# A minibinder against a glucose-family PTS IIA component

The binder covers a surface where hydrophobic strand residues and a pair of histidines are bordered by loops rich in polar and charged side chains. This surface belongs to the glucose-subfamily IIA component of the phosphotransferase system (PTS) of Enterocloster.

Target sequence: MFNFGKIKCYAPVSGKVVDLKEVQDPLFSSRSIGDGVAVIPEDNVVCSPARGRIKLLFHTGHAFVVEADNGMEVMVHIGIDTVKGEGKGFYKLAAQGDRVEVGTPVVKVAFEELKDMDLTTIMIVMTQEKSWNVYPTGRERCTAGKTCLLQVR

Starting binder, 94 residues: SEFERLLERLRRRYRVERYEEVRGRTGPYVVVEVVTRDGRRYLLVVLEEDGYYMVFIRPEREFFPFSAEKSINGAADYFEEQVRKNEERRRRRR

Predicted complex (target, then binder):
Amino acid sequence: MFNFGKIKCYAPVSGKVVDLKEVQDPLFSSRSIGDGVAVIPEDNVVCSPARGRIKLLFHTGHAFVVEADNGMEVMVHIGIDTVKGEGKGFYKLAAQGDRVEVGTPVVKVAFEELKDMDLTTIMIVMTQEKSWNVYPTGRERCTAGKTCLLQVR
Amino acid sequence: SEFERLLERLRRRYRVERYEEVRGRTGPYVVVEVVTRDGRRYLLVVLEEDGYYMVFIRPEREFFPFSAEKSINGAADYFEEQVRKNEERRRRRR
């Protein structure tokens, strides 16, 4: 519906909000795969940022893509330095293909198993309809499934 | 390498203006900028992670669905198809 213009992505995890440009990995900070925002997590449950379907859930559980009902595709990537990991410490709470709501739990993170990994959680909007732009809402802190972090218009 | 095979395939159909392989913190990836015969530019990122070639395409302001492919040839197929669809859409607007 063209008149609404605004599409929202909610915090995938509770924590401290970080501008995408501050992420220490050019894959994300360059915006080459999309615009977004990051969160330094303070809770161990990562949820869906949007209503839709889980299009992809990594075998390891450290990343997933939600295809929102409006056609927007949002990736949540849990951590940097995932090359160093052995695929442990991420426990799936949902399955690929599942319908989800904003806030539906998707992955549980075992911080104790991952103490040496930068767990900055990155949210990227990968799909942009014609004239749409992605705007961070400017929050400094967020609550999973409650705080709107991105508006797409 | 598989990324070099992708480059060879892309050069057959497009002018490749940028090609950069990166050994990133999340895995190896490639950033490629191509120009079509109609002069349209596309940024392609292919990330190898979790047994997939993750395909991210960023044209100016067009919609391209994300894709995760099991092979580099699948990633190339997807990119070529999305470019074809987008170029066809844009011709209809003229």
């Amino acid at each position: 519906m063209f008149n609404f213009g605004k599409i929202k992505c909610y915090a995938p995890v509770s924590g401290k909000v970080v501008d995408l440009k501050e992420v220490q990995d050019p894959l994300f900070s360059s915006r080459s795969i999309g615009d977004g925002v990051a969160v330094i997590p303070e809770d161990n449950v990562v949820c869906s940022p949007a209503r839709g379907r889980i299009k992809l859930l990594f075998h390891t559980g450290h990343a997933f893509v939600v295809e929102a009902d409006n056609g927007m595709e949002v990736m949540v990537h849990i951590g940097i330095d995932t090359v160093k990991g052995e695929g442990k410490g991420f426990y799936k709470l949902a399955a690929q293909g599942d319908r989800v709501e904003v806030g539906t739990p998707v992955v549980k993170v075992a911080f104790e198993e991952l103490k040496d990994m930068d767990l900055t959680t990155i949210m990227i909007v990968m799909t942009q309809e014609k004239s749409w732009n992605v705007y961070p809402t400017g929050r400094e802190r967020c609550t999973a499934g409650k705080t709107c972090l991105l508006q797409v218009r | 390498s598989e990324f070099e095979r992708l480059l060879e395939r892309l050069r057959r159909r497009y002018r490749v203006e940028r090609y950069e392989e990166v050994r990133g913190r999340t895995g190896p990836y490639v950033v490629v900028e191509v120009v079509t015969r109609d002069g349209r530019r596309y940024l392609l990122v292919v990330l190898e992670e979790d047994g997939y070639y993750m395909v991210f395409i960023r044209p100016e302001r067009e919609f391209f669905p994300f894709s995760a492919e099991k092979s580099i040839n699948g990633a190339a197929d997807y990119f070529e198809e999305q470019v074809r669809k987008n170029e066809e859409r844009r011709r209809r607007r003229r």

All structures and binding outcomes here are computational predictions, not measurements. Each variant is made from, and compared with, the best design so far. Residues are the binder's unless assigned to the target.

## R25V, F56L, F63H and F66A

Predicted binding is greatly reduced, and no reliable complex emerges. In the retained starting design, loop residue R25 forms a salt bridge with target D81, while the three phenylalanines cover target residues including I33, L56, M126 and T127. Losing that charge and much nonpolar bulk together probably costs too much.

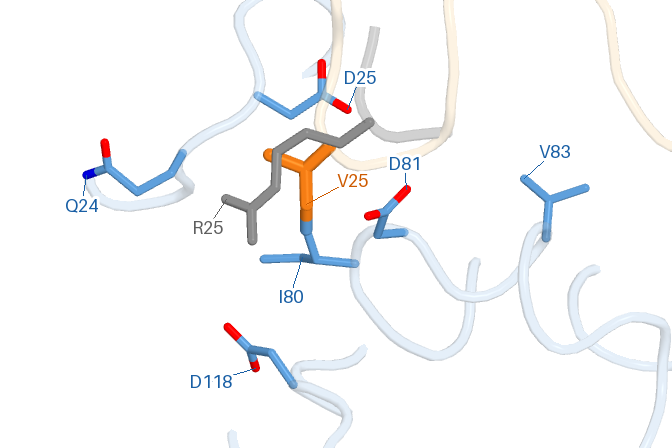
R25V near target D25, I80 and D81, with the old side chain gray, the new one orange and target residues blue. In every panel, a dashed line is a polar contact in that particular model; the description keeps to bonds found in a majority of the models.

## E49H, M54L and E62Q

These substitutions improve predicted binding and are carried forward. On strand 3, H49 keeps hydrogen bonds to target H62 and H77, gives up one to target T82, and adds packing against target H77 and V83. L54 stays on target F58 but leaves target L56. Q62 settles along the target's Q128–K130 loop, perhaps because it is no longer repelled by target E129.

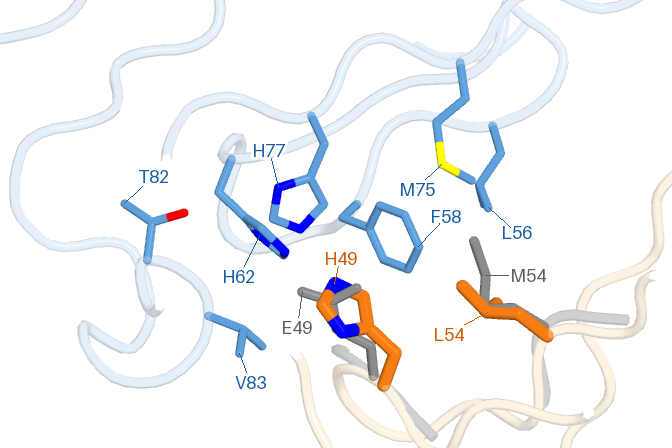
E49H and M54L beside target L56, F58, H62 and H77.

## F56Y and P65L

Predicted binding is reduced, so the pair is dropped. On strand 4, Y56 still meets target I33 and M126 but loses target M75, suggesting that a hydroxyl suits this nonpolar patch poorly. L65 only grazes the target, although removing proline may also alter its loop.

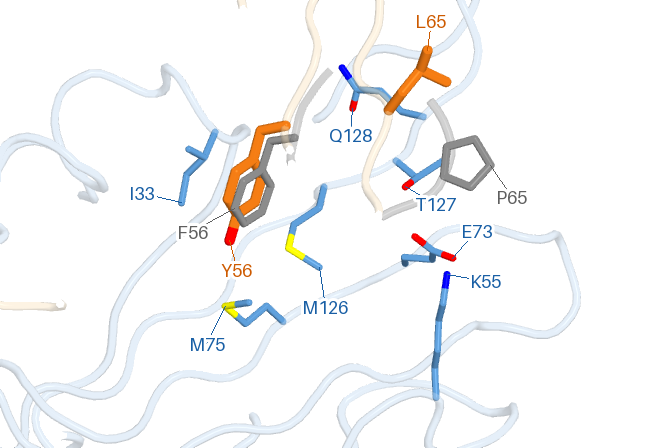
F56Y and P65L with target I33, M75, M126 and T127.

## R25Y, D50R, L54H and E60R

This variant shows greatly reduced predicted binding, with no dependable pose. It removes the partners in salt bridges to target D81 and K130, and puts a polar ring where leucine met target F58. It also reverses the charge at position 50, beside the target's T60 and H62. Any of these could contribute.

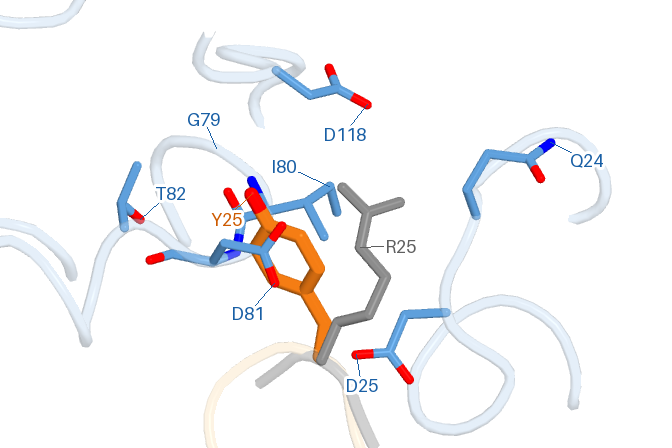
R25Y, laid onto the earlier design's pose, near target D25, I80 and D81.

## F56W and R61K

Predicted binding improves, and this becomes the best design so far. W56 meets the same target I33, M75 and M126 as phenylalanine, and its larger ring may fill the patch more fully. K61 turns a marginal loop contact into hydrogen bonds with target N133 and the backbone of target K130. Either substitution could account for the gain.

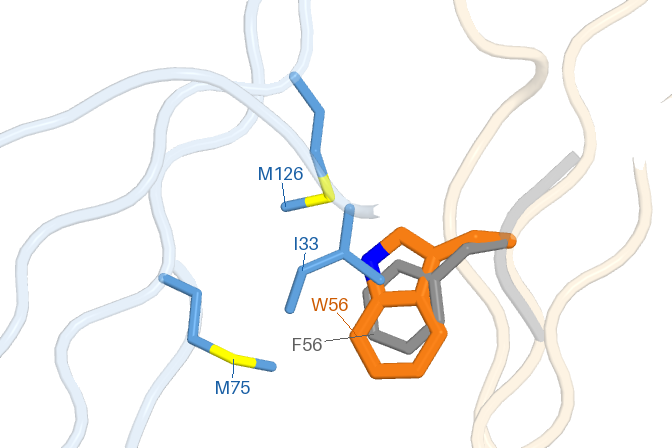
F56W against target I33, M75 and M126.

## G24S, D50P, E60G and Q62R

Predicted binding is essentially unchanged, and the set is not kept. S24 gains a hydrogen bond to target D25, but P50 retains only target V83, and G60 gives up the salt bridge to target K130. R62 lies along the same loop as glutamine did. Gains and losses may cancel.

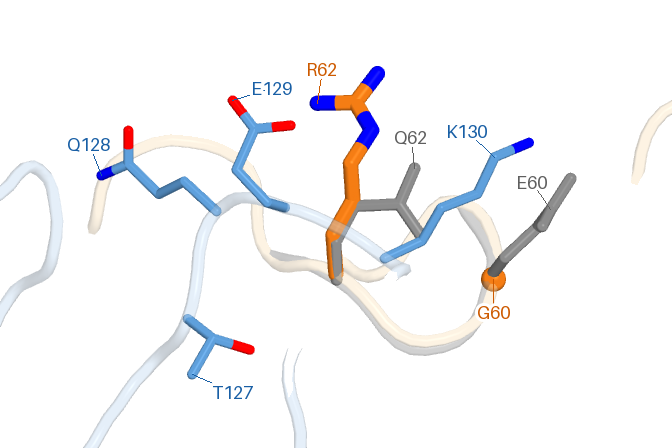
Q62R and E60G beside target Q128, E129 and K130.

## V22I, D50L and N73D

The variant leaves predicted binding about where it was and is set aside. Loop residue L50 lies against target T60, H62 and V83, without aspartate's hydrogen bond to T60 or its contact with target F58. I22 merely brushes target P26, and position 73, on helix 2, makes no lasting contact.

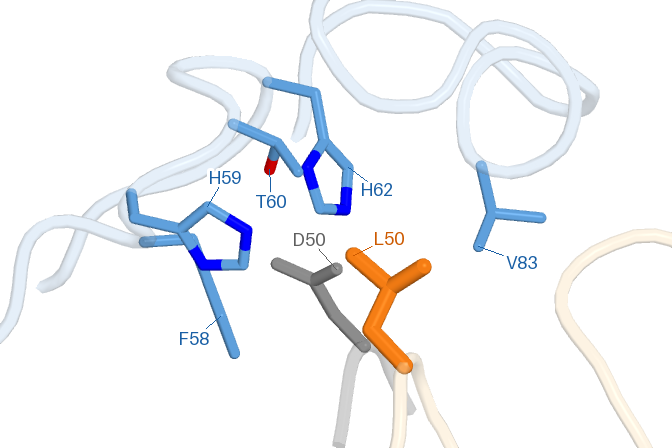
D50L near target F58, T60, H62 and V83.

## H49F and Q62M

Together these reduce predicted binding. F49 still packs among target F58, H62 and H77, but cannot hydrogen-bond to the histidines. M62 keeps glutamine's packing partners. The lost polar bonds are the more visible explanation, though neither substitution is tried alone.

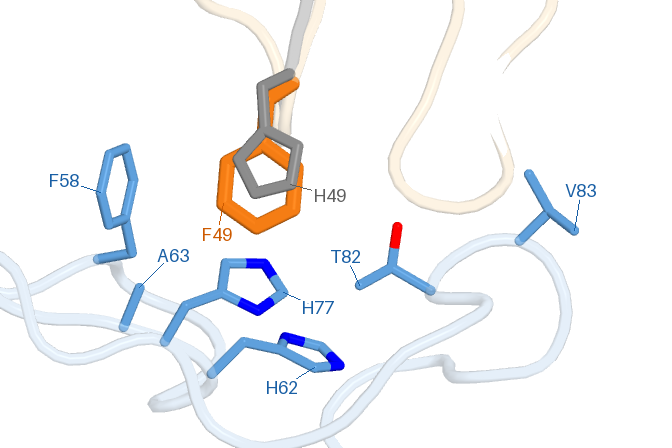
H49F among target F58, H62, A63 and H77.

## V22I, G24S, D50L and P59V

Predicted binding is improved, and all four substitutions are carried forward. S24 hydrogen-bonds to target D25 and rests on target P26, while L50 now covers target F58 as well as T60, H62 and V83. H49 loses target H77, and E60 its salt bridge.

V59 makes no steady contact, yet nearby K61 and Q62 gain hydrogen bonds involving target T127 and Q128. Removing proline may let this loop settle. The other substitutions have all appeared in neutral variants, which hints at P59V without isolating it.

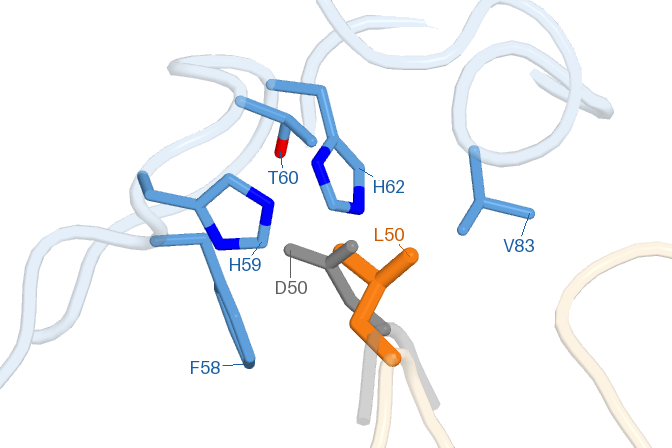
D50L beside target F58, T60, H62 and V83.

## L47I and L54V

A large reduction in predicted binding follows these conservative-looking substitutions. The leucines, on strands 3 and 4, pack against target L27 and F58 respectively, whereas their replacements scarcely reach them. Branching closer to the backbone seems to leave these side chains short of their partners.

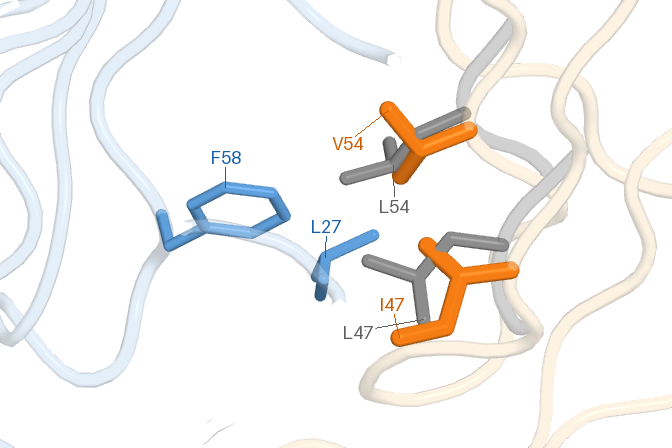
L47I and L54V opposite target L27 and F58.

## S24Y, H49R, F66M and A68I

Here predicted binding is sharply reduced. Loop residue M66 preserves backbone hydrogen bonds to target K55 and E73 but loses target L56, M75 and M126. R49 abandons target H62 and V83. New packing by Y24 on target D25 and I68 on target L56 apparently cannot compensate.

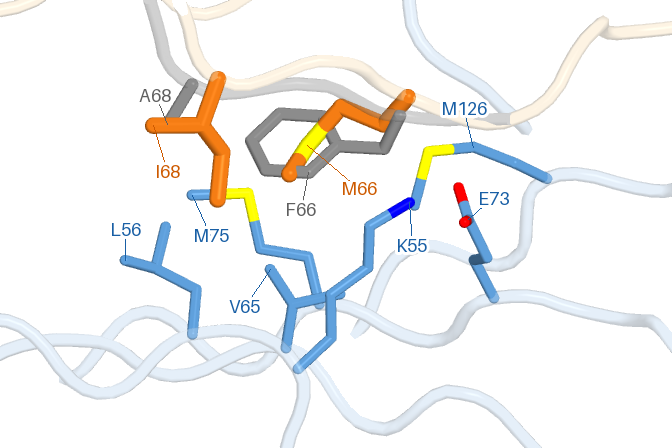
F66M and A68I near target L56, V65, M75 and M126.

## F63W and F66D

Predicted binding is much reduced, leaving no trustworthy pose. D66 would place a charge on the hydrophobic patch around target L56 and M75, close to acidic target E73. W63 enlarges a loop ring that lay against target I33, G34 and M126, possibly crowding it.

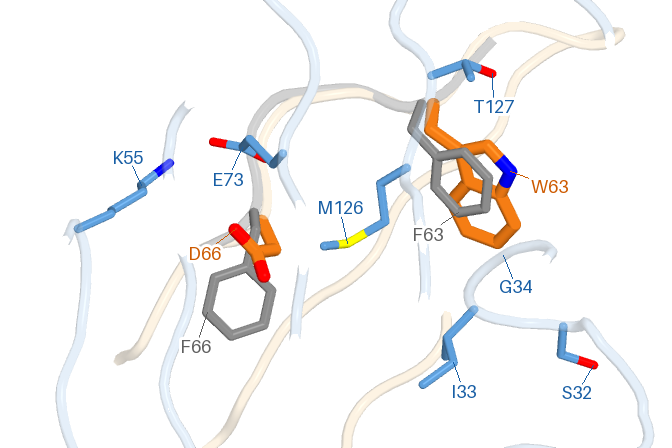
F63W and F66D, laid onto the earlier design's pose, near target I33, G34, E73 and M126.

## S24G, V45I, Q62K and F66P

The result is greatly reduced predicted binding. P66 loses the backbone hydrogen bonds to target K55 and E73, consistent with proline's missing amide hydrogen, along with packing on target L56 and M75. G24 and K62 forfeit hydrogen bonds to target D25 and Q128, and I45 shifts from target I33 to S32.

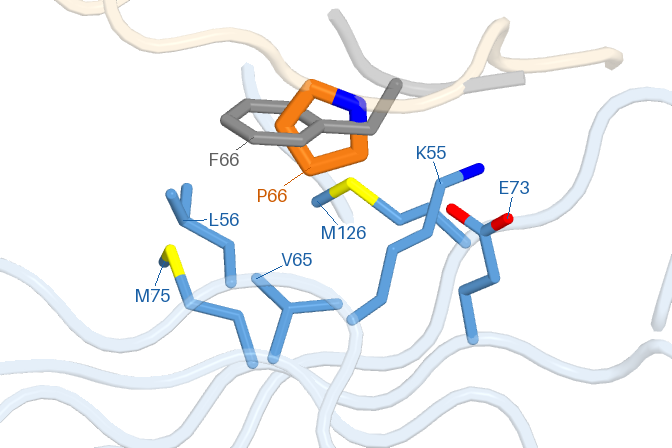
F66P near target K55, L56, E73 and M75.

## L43Q and R58Y

Predicted binding hardly changes, and neither substitution is kept. Both original strand residues only skim the target near S32. Q43 gains a hydrogen bond to that residue's backbone, while Y58 makes no stable contact. Hydrogen bonds lost by K61 and Q62 may offset the gain.

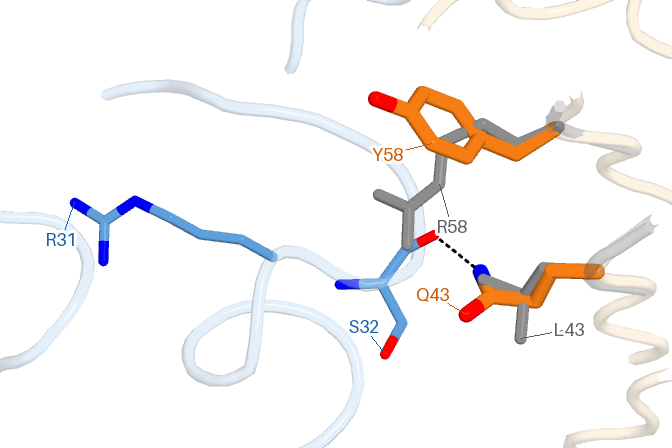
L43Q and R58Y beside target R31 and S32.

## W56L and F63W

This pair strongly reduces predicted binding. At position 56, the smaller leucine no longer reaches target M75. W63 keeps phenylalanine's contacts, including backbone pairing with target T127, so the lost packing is the clearer suspect, although a cost from W63 remains possible.

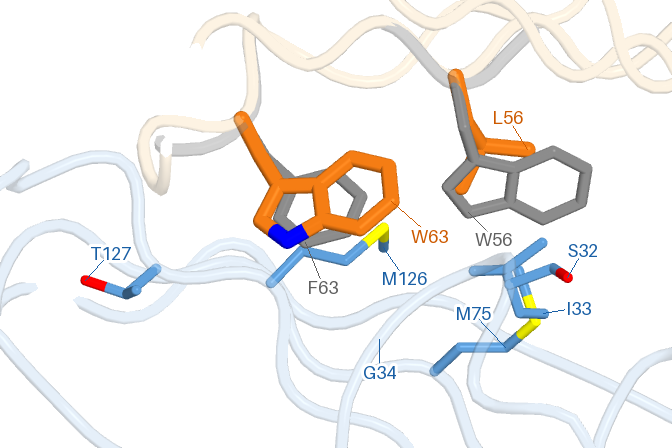
F63W and W56L with target I33, G34, M75 and M126.

## Y29M, F64Y and F66I

Predicted binding falls steeply, and the complex cannot be placed with confidence. On strand 2, M29 lacks the hydroxyl with which tyrosine bonded to the backbone of target L27. I66 replaces a broad ring with a compact branched group, probably covering less of the patch around target V65. Position 64 had little contact to lose.

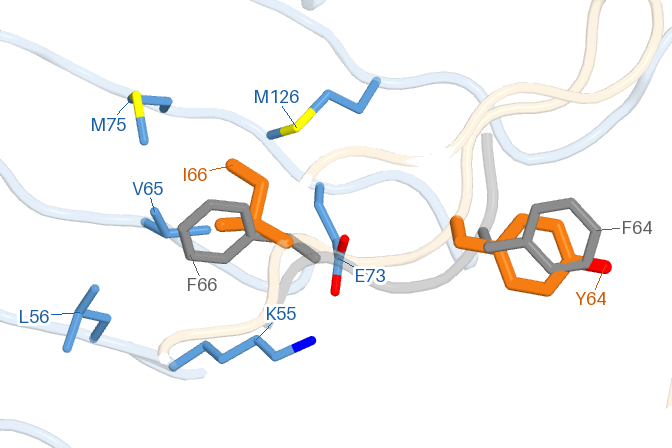
F66I and F64Y, laid onto the earlier design's pose, near target L56, V65, E73 and M75.

## R25K, T26V, L50E and P65A

Predicted binding is reduced. K25 keeps its positive charge but loses the salt bridge to target D81. V26 adds packing on target F28 yet cannot make threonine's side-chain hydrogen bond to target D25. E50 leaves target T60, and A65 remains peripheral. The weakened polar contacts are a plausible cause.

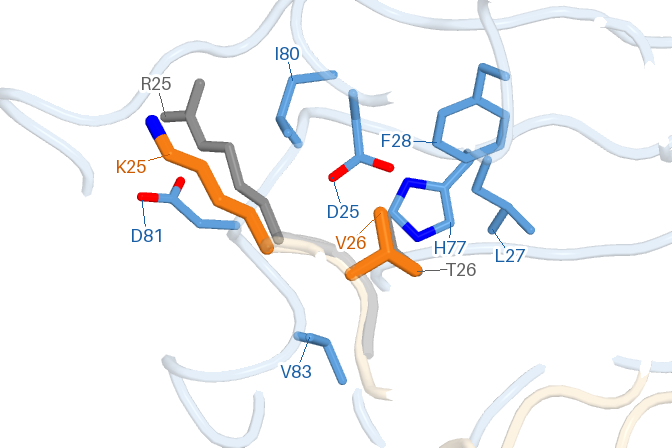
T26V and R25K near target D25, L27, F28 and D81.

## What this target wants from a binder

The best design overall carries V22I, G24S, E49H, D50L, M54L, F56W, P59V, R61K and E62Q. Its interface is confidently modelled, and its predicted binding is greatly improved over the start.

Final binder: SEFERLLERLRRRYRVERYEEIRSRTGPYVVVEVVTRDGRRYLLVVLEHLGYYLVWIRVEKQFFPFSAEKSINGAADYFEEQVRKNEERRRRRR

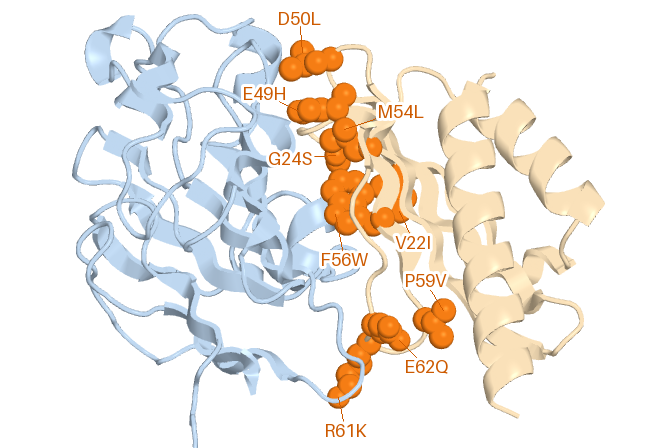
The final complex, with the target pale blue, the binder pale orange and side chains that differ from the start as orange spheres.

The predictions favor large aromatic side chains over the hydrophobic patch spanning target I33, L56, V65, M75 and M126, supplied by W56, F63 and F66. Every variant replacing F66 fares far worse, though always alongside other substitutions. Leucines at 47 and 54 provide the reach to target L27 and F58, and H49 combines ring packing with a hydrogen bond to target H62.

Around the edge, the predictions favor S24 and T26 bonding to target D25, R25 pairing with target D81, Y29 bonding to the backbone of target L27, and K61 and Q62 following the target's T127–N133 segment. Positions 43, 50, 58 and 60 appear more tolerant.

The changes to avoid, on these predictions, are smaller or more polar side chains on the hydrophobic patch, proline at 66, early branching at 47 and 54 together, and loss of the polar contacts at 25 and 49.